# Reading an antibody interface on an SsgA family protein

A phenylalanine set in a loop between a glycine and a cysteine is the landmark of this site on the SsgA family sporulation/cell division regulator from Kitasatospora. The binder is an antibody Fv.

Target sequence: MSDDQPGASGHPAASPGPLSLDIHQLVGFCGQRRSLRAEFRFDPAAALVVTVTFVAPEGRIPWVMGRDLLDQGLSVLGGLGDVQIWPVGPEGARTARLQLNHRDGMALFELPLPPLVRWLAATYRRVPAGAELRDVDWDAWAAALRESPEVRSD

Starting design: VH: QVQLVQSGAEVKKPGASVKVSCKASGYTFTDYHMHWVRQAPGQGLEWIGYINPEDGDTYYNQKFKNRVTMTRDTSTSTAYMELSRLRSEDTAVYYCARLAVTLLGPIIRFDIWGQGTTLTVSS VL: DIQMTQSPSSLSASVGDRVTITCKASQSIIDGGTDYLNWYQQKPGKAPKLLIYAASRLQSGVPSRFSGSGSGTDFTLTISPVQAEDFATYYCQQLNEIPATFGAGTKLELK

Backbone model:
């Protein structure tokens, strides 16, 4: 928390650039797993959310989700309903599962935890927890919510 | 262009083995499972099994389980299907087919097929 | 195994006709709200070509005269209007569970 306070040193922390992760989608038919990429983006002007873009050969699909929901899911089950994320395996787990529920069905992903943990920490250094609403552009916030198929705040 | 190009026609005697190749181009080979399907003359389509090219994991239709082996070479983007102890009823066209997956609510289908490899098993 | 029953096994039509082909699954092929039912066209000596996936979604590059409908166990492929190039055999396929299974095919012949 202390390193995430703007103005503590007279300079706000630099916003992290996009994070690109190699992930897997878990497909129910025949237990298949397929590789794809997830790109995580953080805009300090819309600091309540993170945009996750799933990049596959058939296209790019952005999904807006709560920053705090994503952060909670790094250690315990985060979210309920349309977006859920939780770590997989024993203490020191290296992967998380991300479940999206959509009108066309469910999508389930496995993704690496360590780079996501580091990236989210950088977003909290730029805009600390509790500071997200200080300079919000409410029109941009509303537009971001409308562009995601599913947006959940918990 | 995305395509699957299969090896040429084969003529084999009963008891022999055949190995059919399927070379992928125009897409990332390891991103998609590869399925194999056959069609006997004048008959419908019969699913044989699949391979995951990323890790080499396979699943075979129980009808073929003891006679089929699927492999791949990621350096050449090529999948292989070998069928052993051939019988006359194995005479068919053998297809490879890519399993496409839609990201959300996963929708799956065989979107790209190889041109087929004709196998004739005769004495 | 899920059996896929197509009807009719063959039919004749003229250019301009509306044709329907049915496919019945021996058990429901819905999972998570998706019908795992695909339709393929096959011309003699050629590989199958995907027309319709998820019961009703048109594959890229396929003419809009092809449409699919139905849900659960009962599915229909419609061709309207039939064109001369539509002479072929049509197969439904389920991908809800292993083994993947196909219908026996419907041969469409032009009068």
């Amino acid at each position: 928390m202390s390193d995430d306070q703007p103005g503590a040193s007279g300079h706000p922390a630099a916003s992290p650039g996009p994070l690109s992760l190699d992930i897997h989608q878990l497909v129910g038919f025949c237990g298949q797993r397929r590789s794809l990429r997830a790109e995580f983006r953080f805009d300090p002007a819309a600091a309540l959310v993170v945009t996750v873009t799933f990049v596959a050969p058939e296209g790019r699909i952005p999904w807006v989700m709560g920053r705090d929901l994503l952060d909670q899911g790094l250690s315990v089950l985060g979210g309920l309903g349309d977006v859920q994320i939780w770590p997989v395996g024993p203490e020191g787990a290296r992967t998380a599962r991300l479940q999206l529920n959509h009108r066309d069905g469910m999508a389930l992903f496995e993704l690496p935890l360590p780079p996501l943990v580091r990236w989210l920490a950088a977003t909290y250094r730029r805009v600390p927890a509790g500071a997200e609403l200080r300079d919000v552009d409410w029109d941009a916030w509303a537009a971001a919510l409308r562009e995601s198929p599913e947006v959940r705040s918990d | 262009q995305v395509q699957l190009v299969q090896s040429g026609a084969e003529v084999k005697k009963p008891g022999a083995s055949v190995k059919v190749s399927c070379k992928a181009s125009g897409y990332t080979f390891t991103d998609y499972h590869m399925h194999w399907v056959r069609q006997a003359p004048g008959q419908g389509l019969e699913w044989i099994g699949y391979i995951n090219p990323e890790d080499g994991d396979t699943y075979y239709n129980q009808k073929f389980k003891n006679r089929v082996t699927m492999t791949r070479d990621t350096s050449t983007s090529t999948a292989y299907m070998e069928l052993s102890r051939l019988r006359s009823e194995d005479t068919a066209v053998y297809y490879c087919a890519r399993l496409a997956v839609t990201l959300l609510g996963p929708i799956i289908r065989f979107d790209i097929w190889g041109q087929g490899t004709t196998l004739t098993v005769s004495s | 195994d899920i059996q896929m029953t197509q009807s009719p096994s063959s039919l004749s039509a003229s250019v301009g006709d509306r044709v329907t082909i049915t496919c019945k699954a021996s058990q429901s092929i819905i999972d998570g709200g998706t019908d795992y039912l695909n339709w393929y066209q096959q011309k003699p000596g050629k590989a199958p070509k995907l027309l319709i996936y998820a019961a009703s979604r048109l594959q890229s590059g396929v003419p809009s005269r092809f449409s699919g409908s139905g849900s659960g166990t009962d599915f229909t492929l419609t061709i309207s209007p039939v064109q001369a190039e539509d002479f072929a055999t049509y197969y439904c396929q389920q991908l809800n569970e292993i083994p993947a299974t196909f219908g026996a095919g419907t041969k469409l012949e032009l009068k």

Every structure and outcome here reflects a computed view of the interface rather than a laboratory measurement. Binder residues carry VH or VL, and all others are the target's. Numbering runs sequentially along each chain, not by an antibody scheme.

At the start, VH H35, VH I108, VL L95 and VL I98 gather around target F29. In CDR-H3, VH L103 and VH L104 reach a largely hydrophobic strand surface that includes F54, I61, W63 and F109.

## Round 1: VH L99->V, VL G32->Y, VL I98->V

Predicted affinity following these mutations is about unchanged, so the starting design stays. In CDR-H3, the shorter VH V99 largely withdraws from Q32, while VL Y32 in CDR-L1 reaches M106. VL V98 in CDR-L3 keeps the contacts with F29 and C30. Gains and losses may cancel.

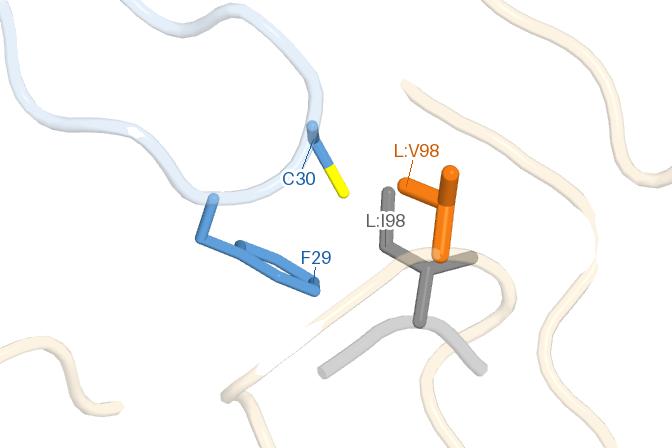
VL I98->V beside target F29 and C30, with the old side chain gray, the new one orange and target residues blue. Dashes in these pictures mark polar contacts in a single prediction; the description keeps to bonds found in a majority of the models.

## Round 2: VH G105->L, VH P106->L

Once this CDR-H3 pair is introduced, the predicted interaction weakens. Both original residues only graze the target near M106, and the variant has no reliable modelled placement. Replacing flexible glycine and rigid proline together may alter the loop's shape.

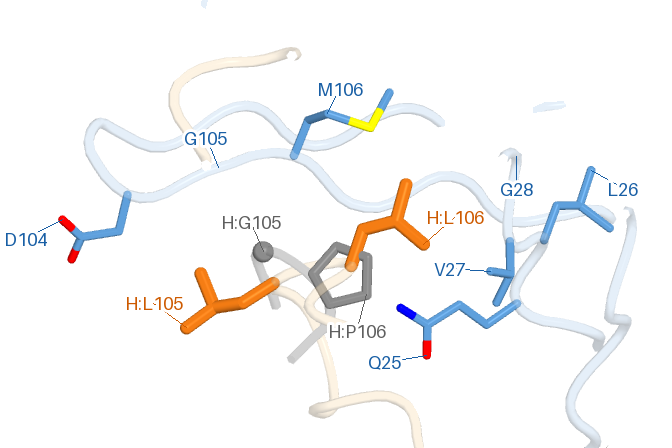
VH G105->L and VH P106->L near target Q25 to G28 and D104 to M106.

## Round 3: VH E54->H, VH T102->N, VL L95->Y

In this variant, the modelled interaction is weaker. Beforehand, VH E54 in CDR-H2 hydrogen-bonds to H24 and S35, VH T102 brushes E58, and VL L95 rests against F29. The new arrangement is uncertain, though losing the carboxylate or crowding F29 could be costly.

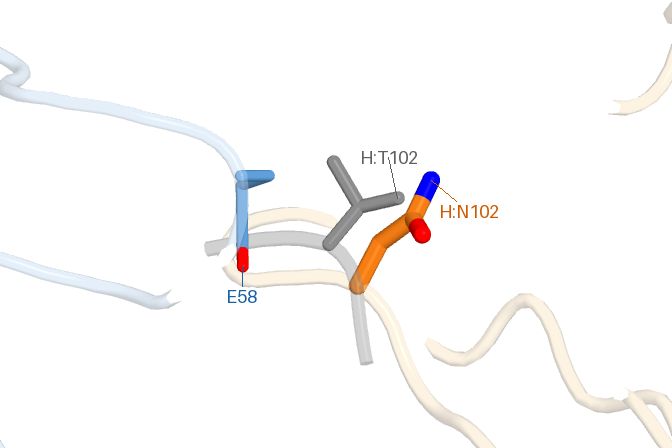
VH T102->N beside target E58.

## Round 4: VH V101->T, VH G105->M

Judged against the best design so far, these mutations diminish predicted binding. VH V101 lies against V27 and R34, and threonine puts a hydroxyl into that packing. Methionine adds bulk where VH G105 skims the target. With no dependable structure, the cause stays open.

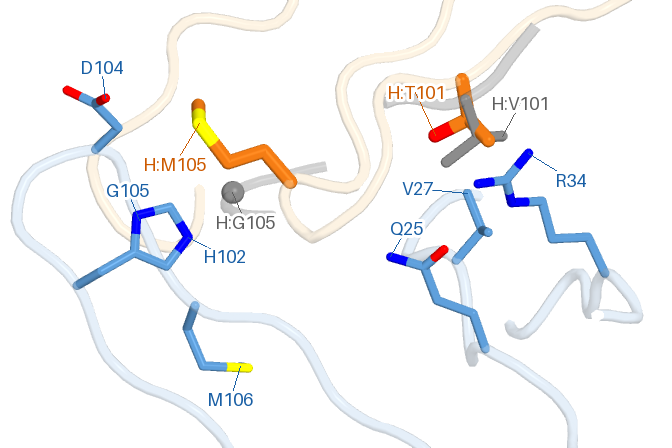
VH V101->T and VH G105->M with target V27, R34, H102 and M106.

## Round 5: VH H33->D, VH E54->L, VH I108->L

Computed affinity following these mutations turns out lower. They alter VH H33 in CDR-H1, which meets Q32, and VH I108, which meets F29. Leucine also cannot reproduce the side-chain hydrogen bonds of VH E54, a plausible cost, although the new contacts are unresolved.

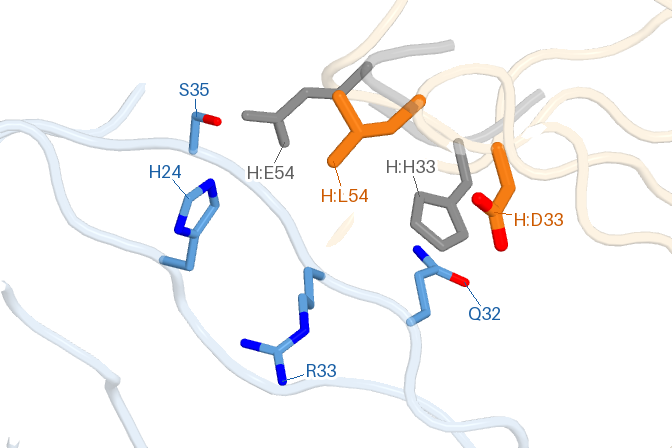
VH H33->D and VH E54->L with target H24, Q32, R33 and S35.

## Round 6: VH Y50->K, VH V101->Q, VH T102->R

Once these three are introduced, the interaction is expected to weaken. Lysine removes the CDR-H2 tyrosine that touches C30 and hydrogen-bonds to its backbone. The others bring long polar side chains near R34, where a second arginine might be repelled. No clear binding mode emerges to check this.

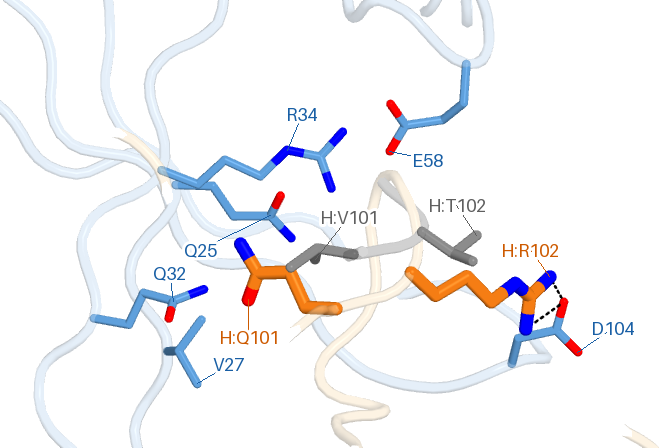
VH V101->Q and VH T102->R with target Q25, V27, R34 and E58.

## Round 7: VH V101->W, VL G32->L, VL I98->F

In this variant, the predicted interaction is strengthened, and all three mutations carry forward. VH W101 gives up a backbone hydrogen bond to R34 but spreads across V27, R33 and R34. VL L32 gains hydrophobic packing against M106, and VL F98 meets Q32 instead of F29 and C30.

The larger nonpolar surfaces may together outweigh losses elsewhere, as VH Y50 leaves C30 and VL L95 leaves F29.

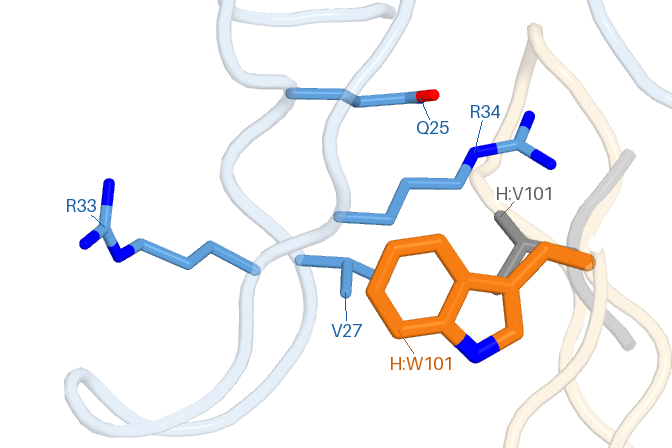
VH V101->W with target Q25, V27, R33 and R34.

## Round 8: VL D31->Y, VL F98->I

Against the best design so far, this pair greatly diminishes predicted binding. VL D31, at the fringe of G28 and F29, becomes a bulky ring, while the VL F98 ring that meets Q32 is removed. Either could matter, and the complex is too uncertain to separate them.

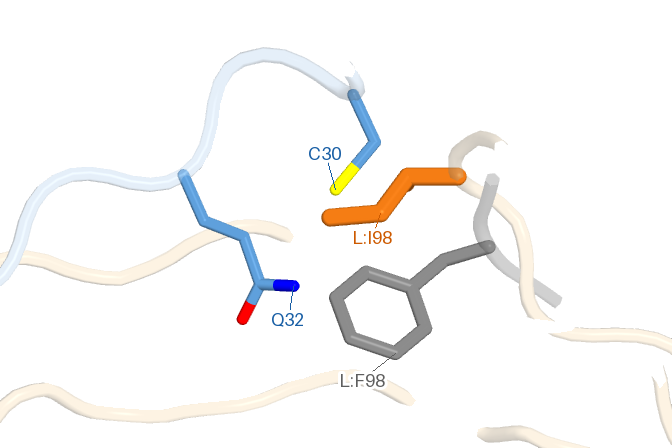
VL F98->I beside target C30 and Q32.

## Round 9: VH T102->D, VH I108->V, VL L32->F

Predicted affinity following these mutations is far lower. In the best design so far, the VH T102 backbone hydrogen-bonds to R34, VH I108 grazes Q32, and VL L32 sits against M106. The new charge or the wider ring may fit poorly, but no trustworthy structure shows how.

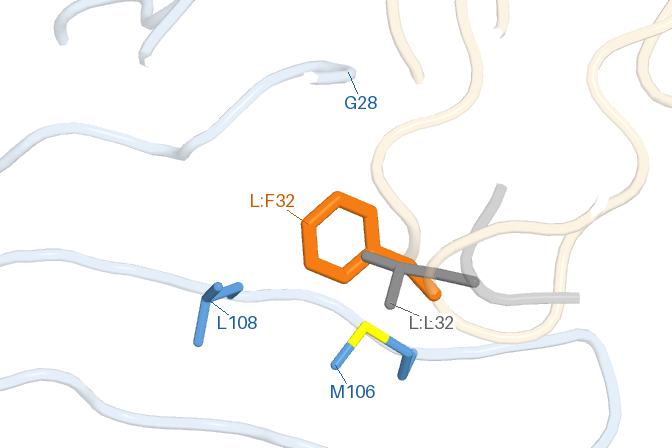
VL L32->F with target G28, M106 and L108.

## Round 10: VH W101->V, VH T102->I, VL T34->V

Once these are introduced, the modelled interaction weakens sharply and its geometry becomes unclear. The tryptophan spanning V27, R33 and R34 shrinks, and both threonines lose their hydroxyls, though VL T34 has no lasting target contact. Lost packing may contribute if nothing here replaces it.

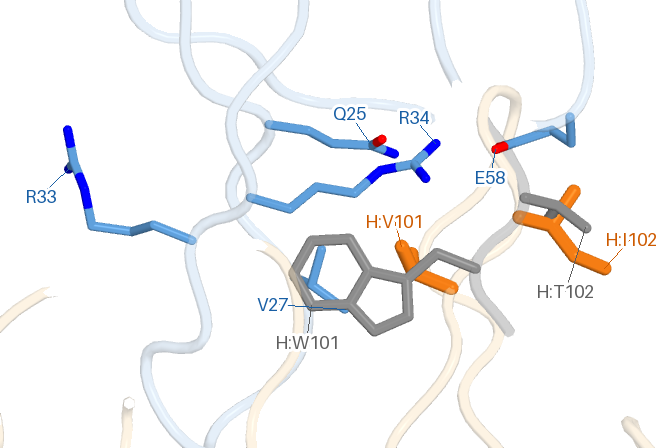
VH W101->V and VH T102->I with target V27, R33, R34 and E58.

## Round 11: VH L103->Y, VH G105->Y, VL E97->V

In this variant, the computed interaction is much weaker. VH L103 nestles against F54, I61 and F109, VH G105 pairs backbone to backbone with M106, and VL E97 only skirts F29. Two tyrosines may overfill the space around CDR-H3, though the variant cannot be placed reliably.

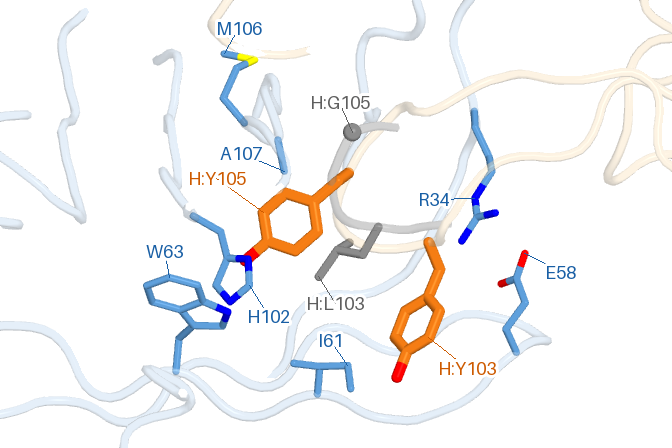
VH L103->Y and VH G105->Y with target I61, W63, H102 and M106.

## Round 12: VL D31->Y, VL N96->Y

Judged against the best design so far, this pair confers far poorer predicted binding. Two small polar residues that lightly touch the F29 loop become large aromatics. Crowding is possible, but there is no settled structure to confirm it.

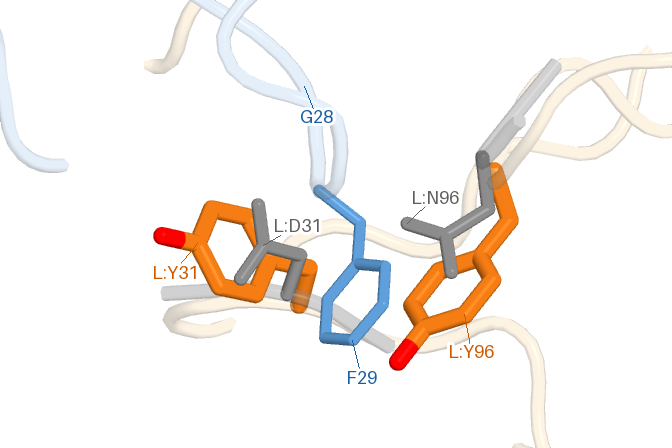
VL D31->Y and VL N96->Y beside target G28 and F29.

## Round 13: VH Y50->T, VH G105->L

Predicted affinity following these mutations turns out higher, and both are kept. VH Y50 by now only grazes target G31, so threonine's lack of contact probably costs little. VH L105 trades the backbone hydrogen bond with M106 for one to Q25 and lies against target H102, D104 and G105. VH L103 gains packing with A56 and E58 but loses F109 and its bond to Q25.

The same leucine appears in round 2. Retaining VH P106, or the other differences between the designs, may let it fit here.

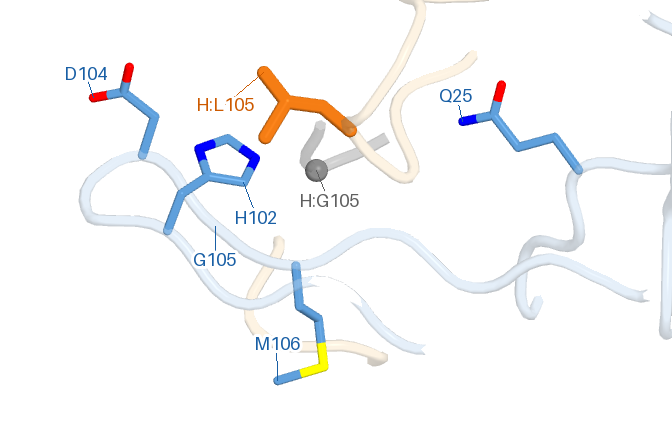
VH G105->L with target Q25, H102, D104, G105 and M106.

## Round 14: VL Y36->N, VL N96->Y

Once this pair is introduced, the predicted interaction strengthens, and both carry forward. Asparagine gives up the VL Y36 contact with V27 and its hydrogen bond to the G28 backbone, but VL D31 now bonds to that backbone. VL Y96 turns a glancing approach into packing against F29, plausibly a good match of two aromatic rings.

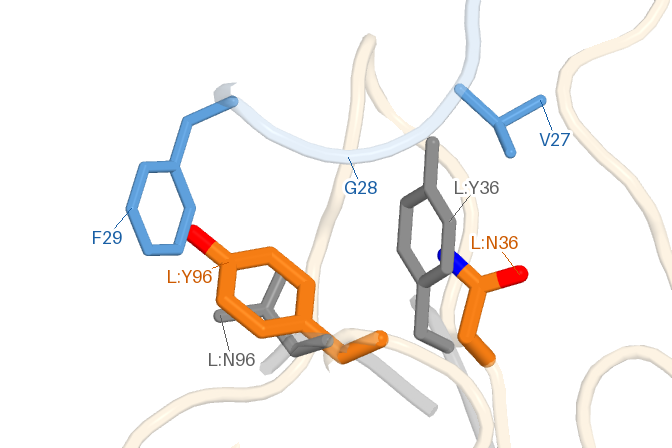
VL Y36->N and VL N96->Y with target V27, G28 and F29.

## Round 15: VH W101->V, VL D31->Y

In this variant, the modelled interaction is strengthened, and both mutations are kept. VH V101 retains only R34 from the tryptophan's broad footprint. VL Y31 exchanges the hydrogen bond to G28 for packing along V27, G28 and F29, which may compensate.

Both mutations appear earlier in much poorer variants (rounds 8, 10 and 12), so context seems to matter. Removing the bulky VL Y36 and VH W101, which each touch V27, may make room for VL Y31.

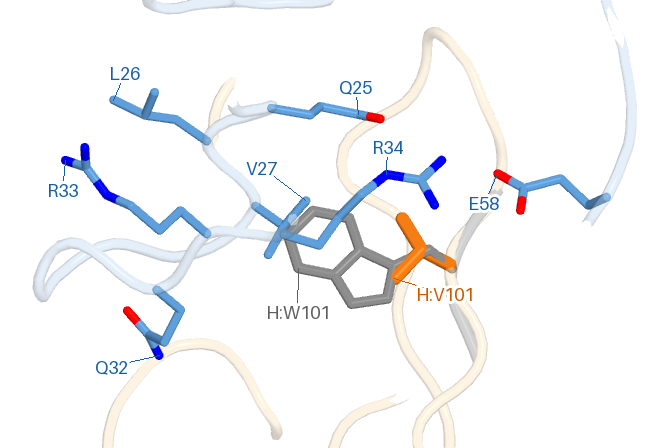
VH W101->V with target Q25 to V27 and Q32 to R34.

## The resulting design

The round 15 variant is the best overall, with a confidently modelled interface and far better predicted binding than the start.

Final design: VH: QVQLVQSGAEVKKPGASVKVSCKASGYTFTDYHMHWVRQAPGQGLEWIGTINPEDGDTYYNQKFKNRVTMTRDTSTSTAYMELSRLRSEDTAVYYCARLAVTLLLPIIRFDIWGQGTTLTVSS VL: DIQMTQSPSSLSASVGDRVTITCKASQSIIYLGTDNLNWYQQKPGKAPKLLIYAASRLQSGVPSRFSGSGSGTDFTLTISPVQAEDFATYYCQQLYEFPATFGAGTKLELK

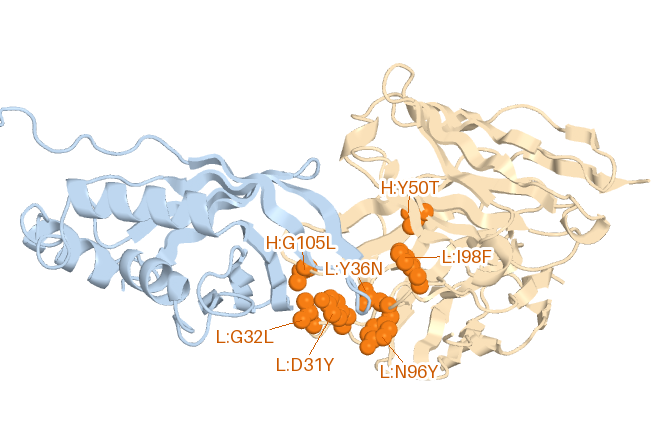
The whole final complex, with the target pale blue, the binder pale orange and side chains that differ from the start as orange spheres.

## What this target wants from a binder

The predictions favor a run of leucines in CDR-H3. VH L103 and VH L104 cover the hydrophobic surface of F54, I61, W63 and F109, while VH L105 lies along target H102, D104 and G105. Their backbones hydrogen-bond to E58, H102 and Q25, respectively, and VH P106 and VH I108 add nonpolar contact with V27.

At the F29 loop, the predictions favor aromatic VL Y31 and VL Y96, accompanied by the smaller VL N36 and VH V101. VL L32 against M106 and VL F98 against Q32 extend the interface.

They disfavor combinations that put tyrosines at VH 103 and VH 105, replace VH P106, VH E54 or VH T102, or make VH 101 polar. Because every round changes several residues, these cautions apply to combinations, and a large ring is best judged together with its neighbors.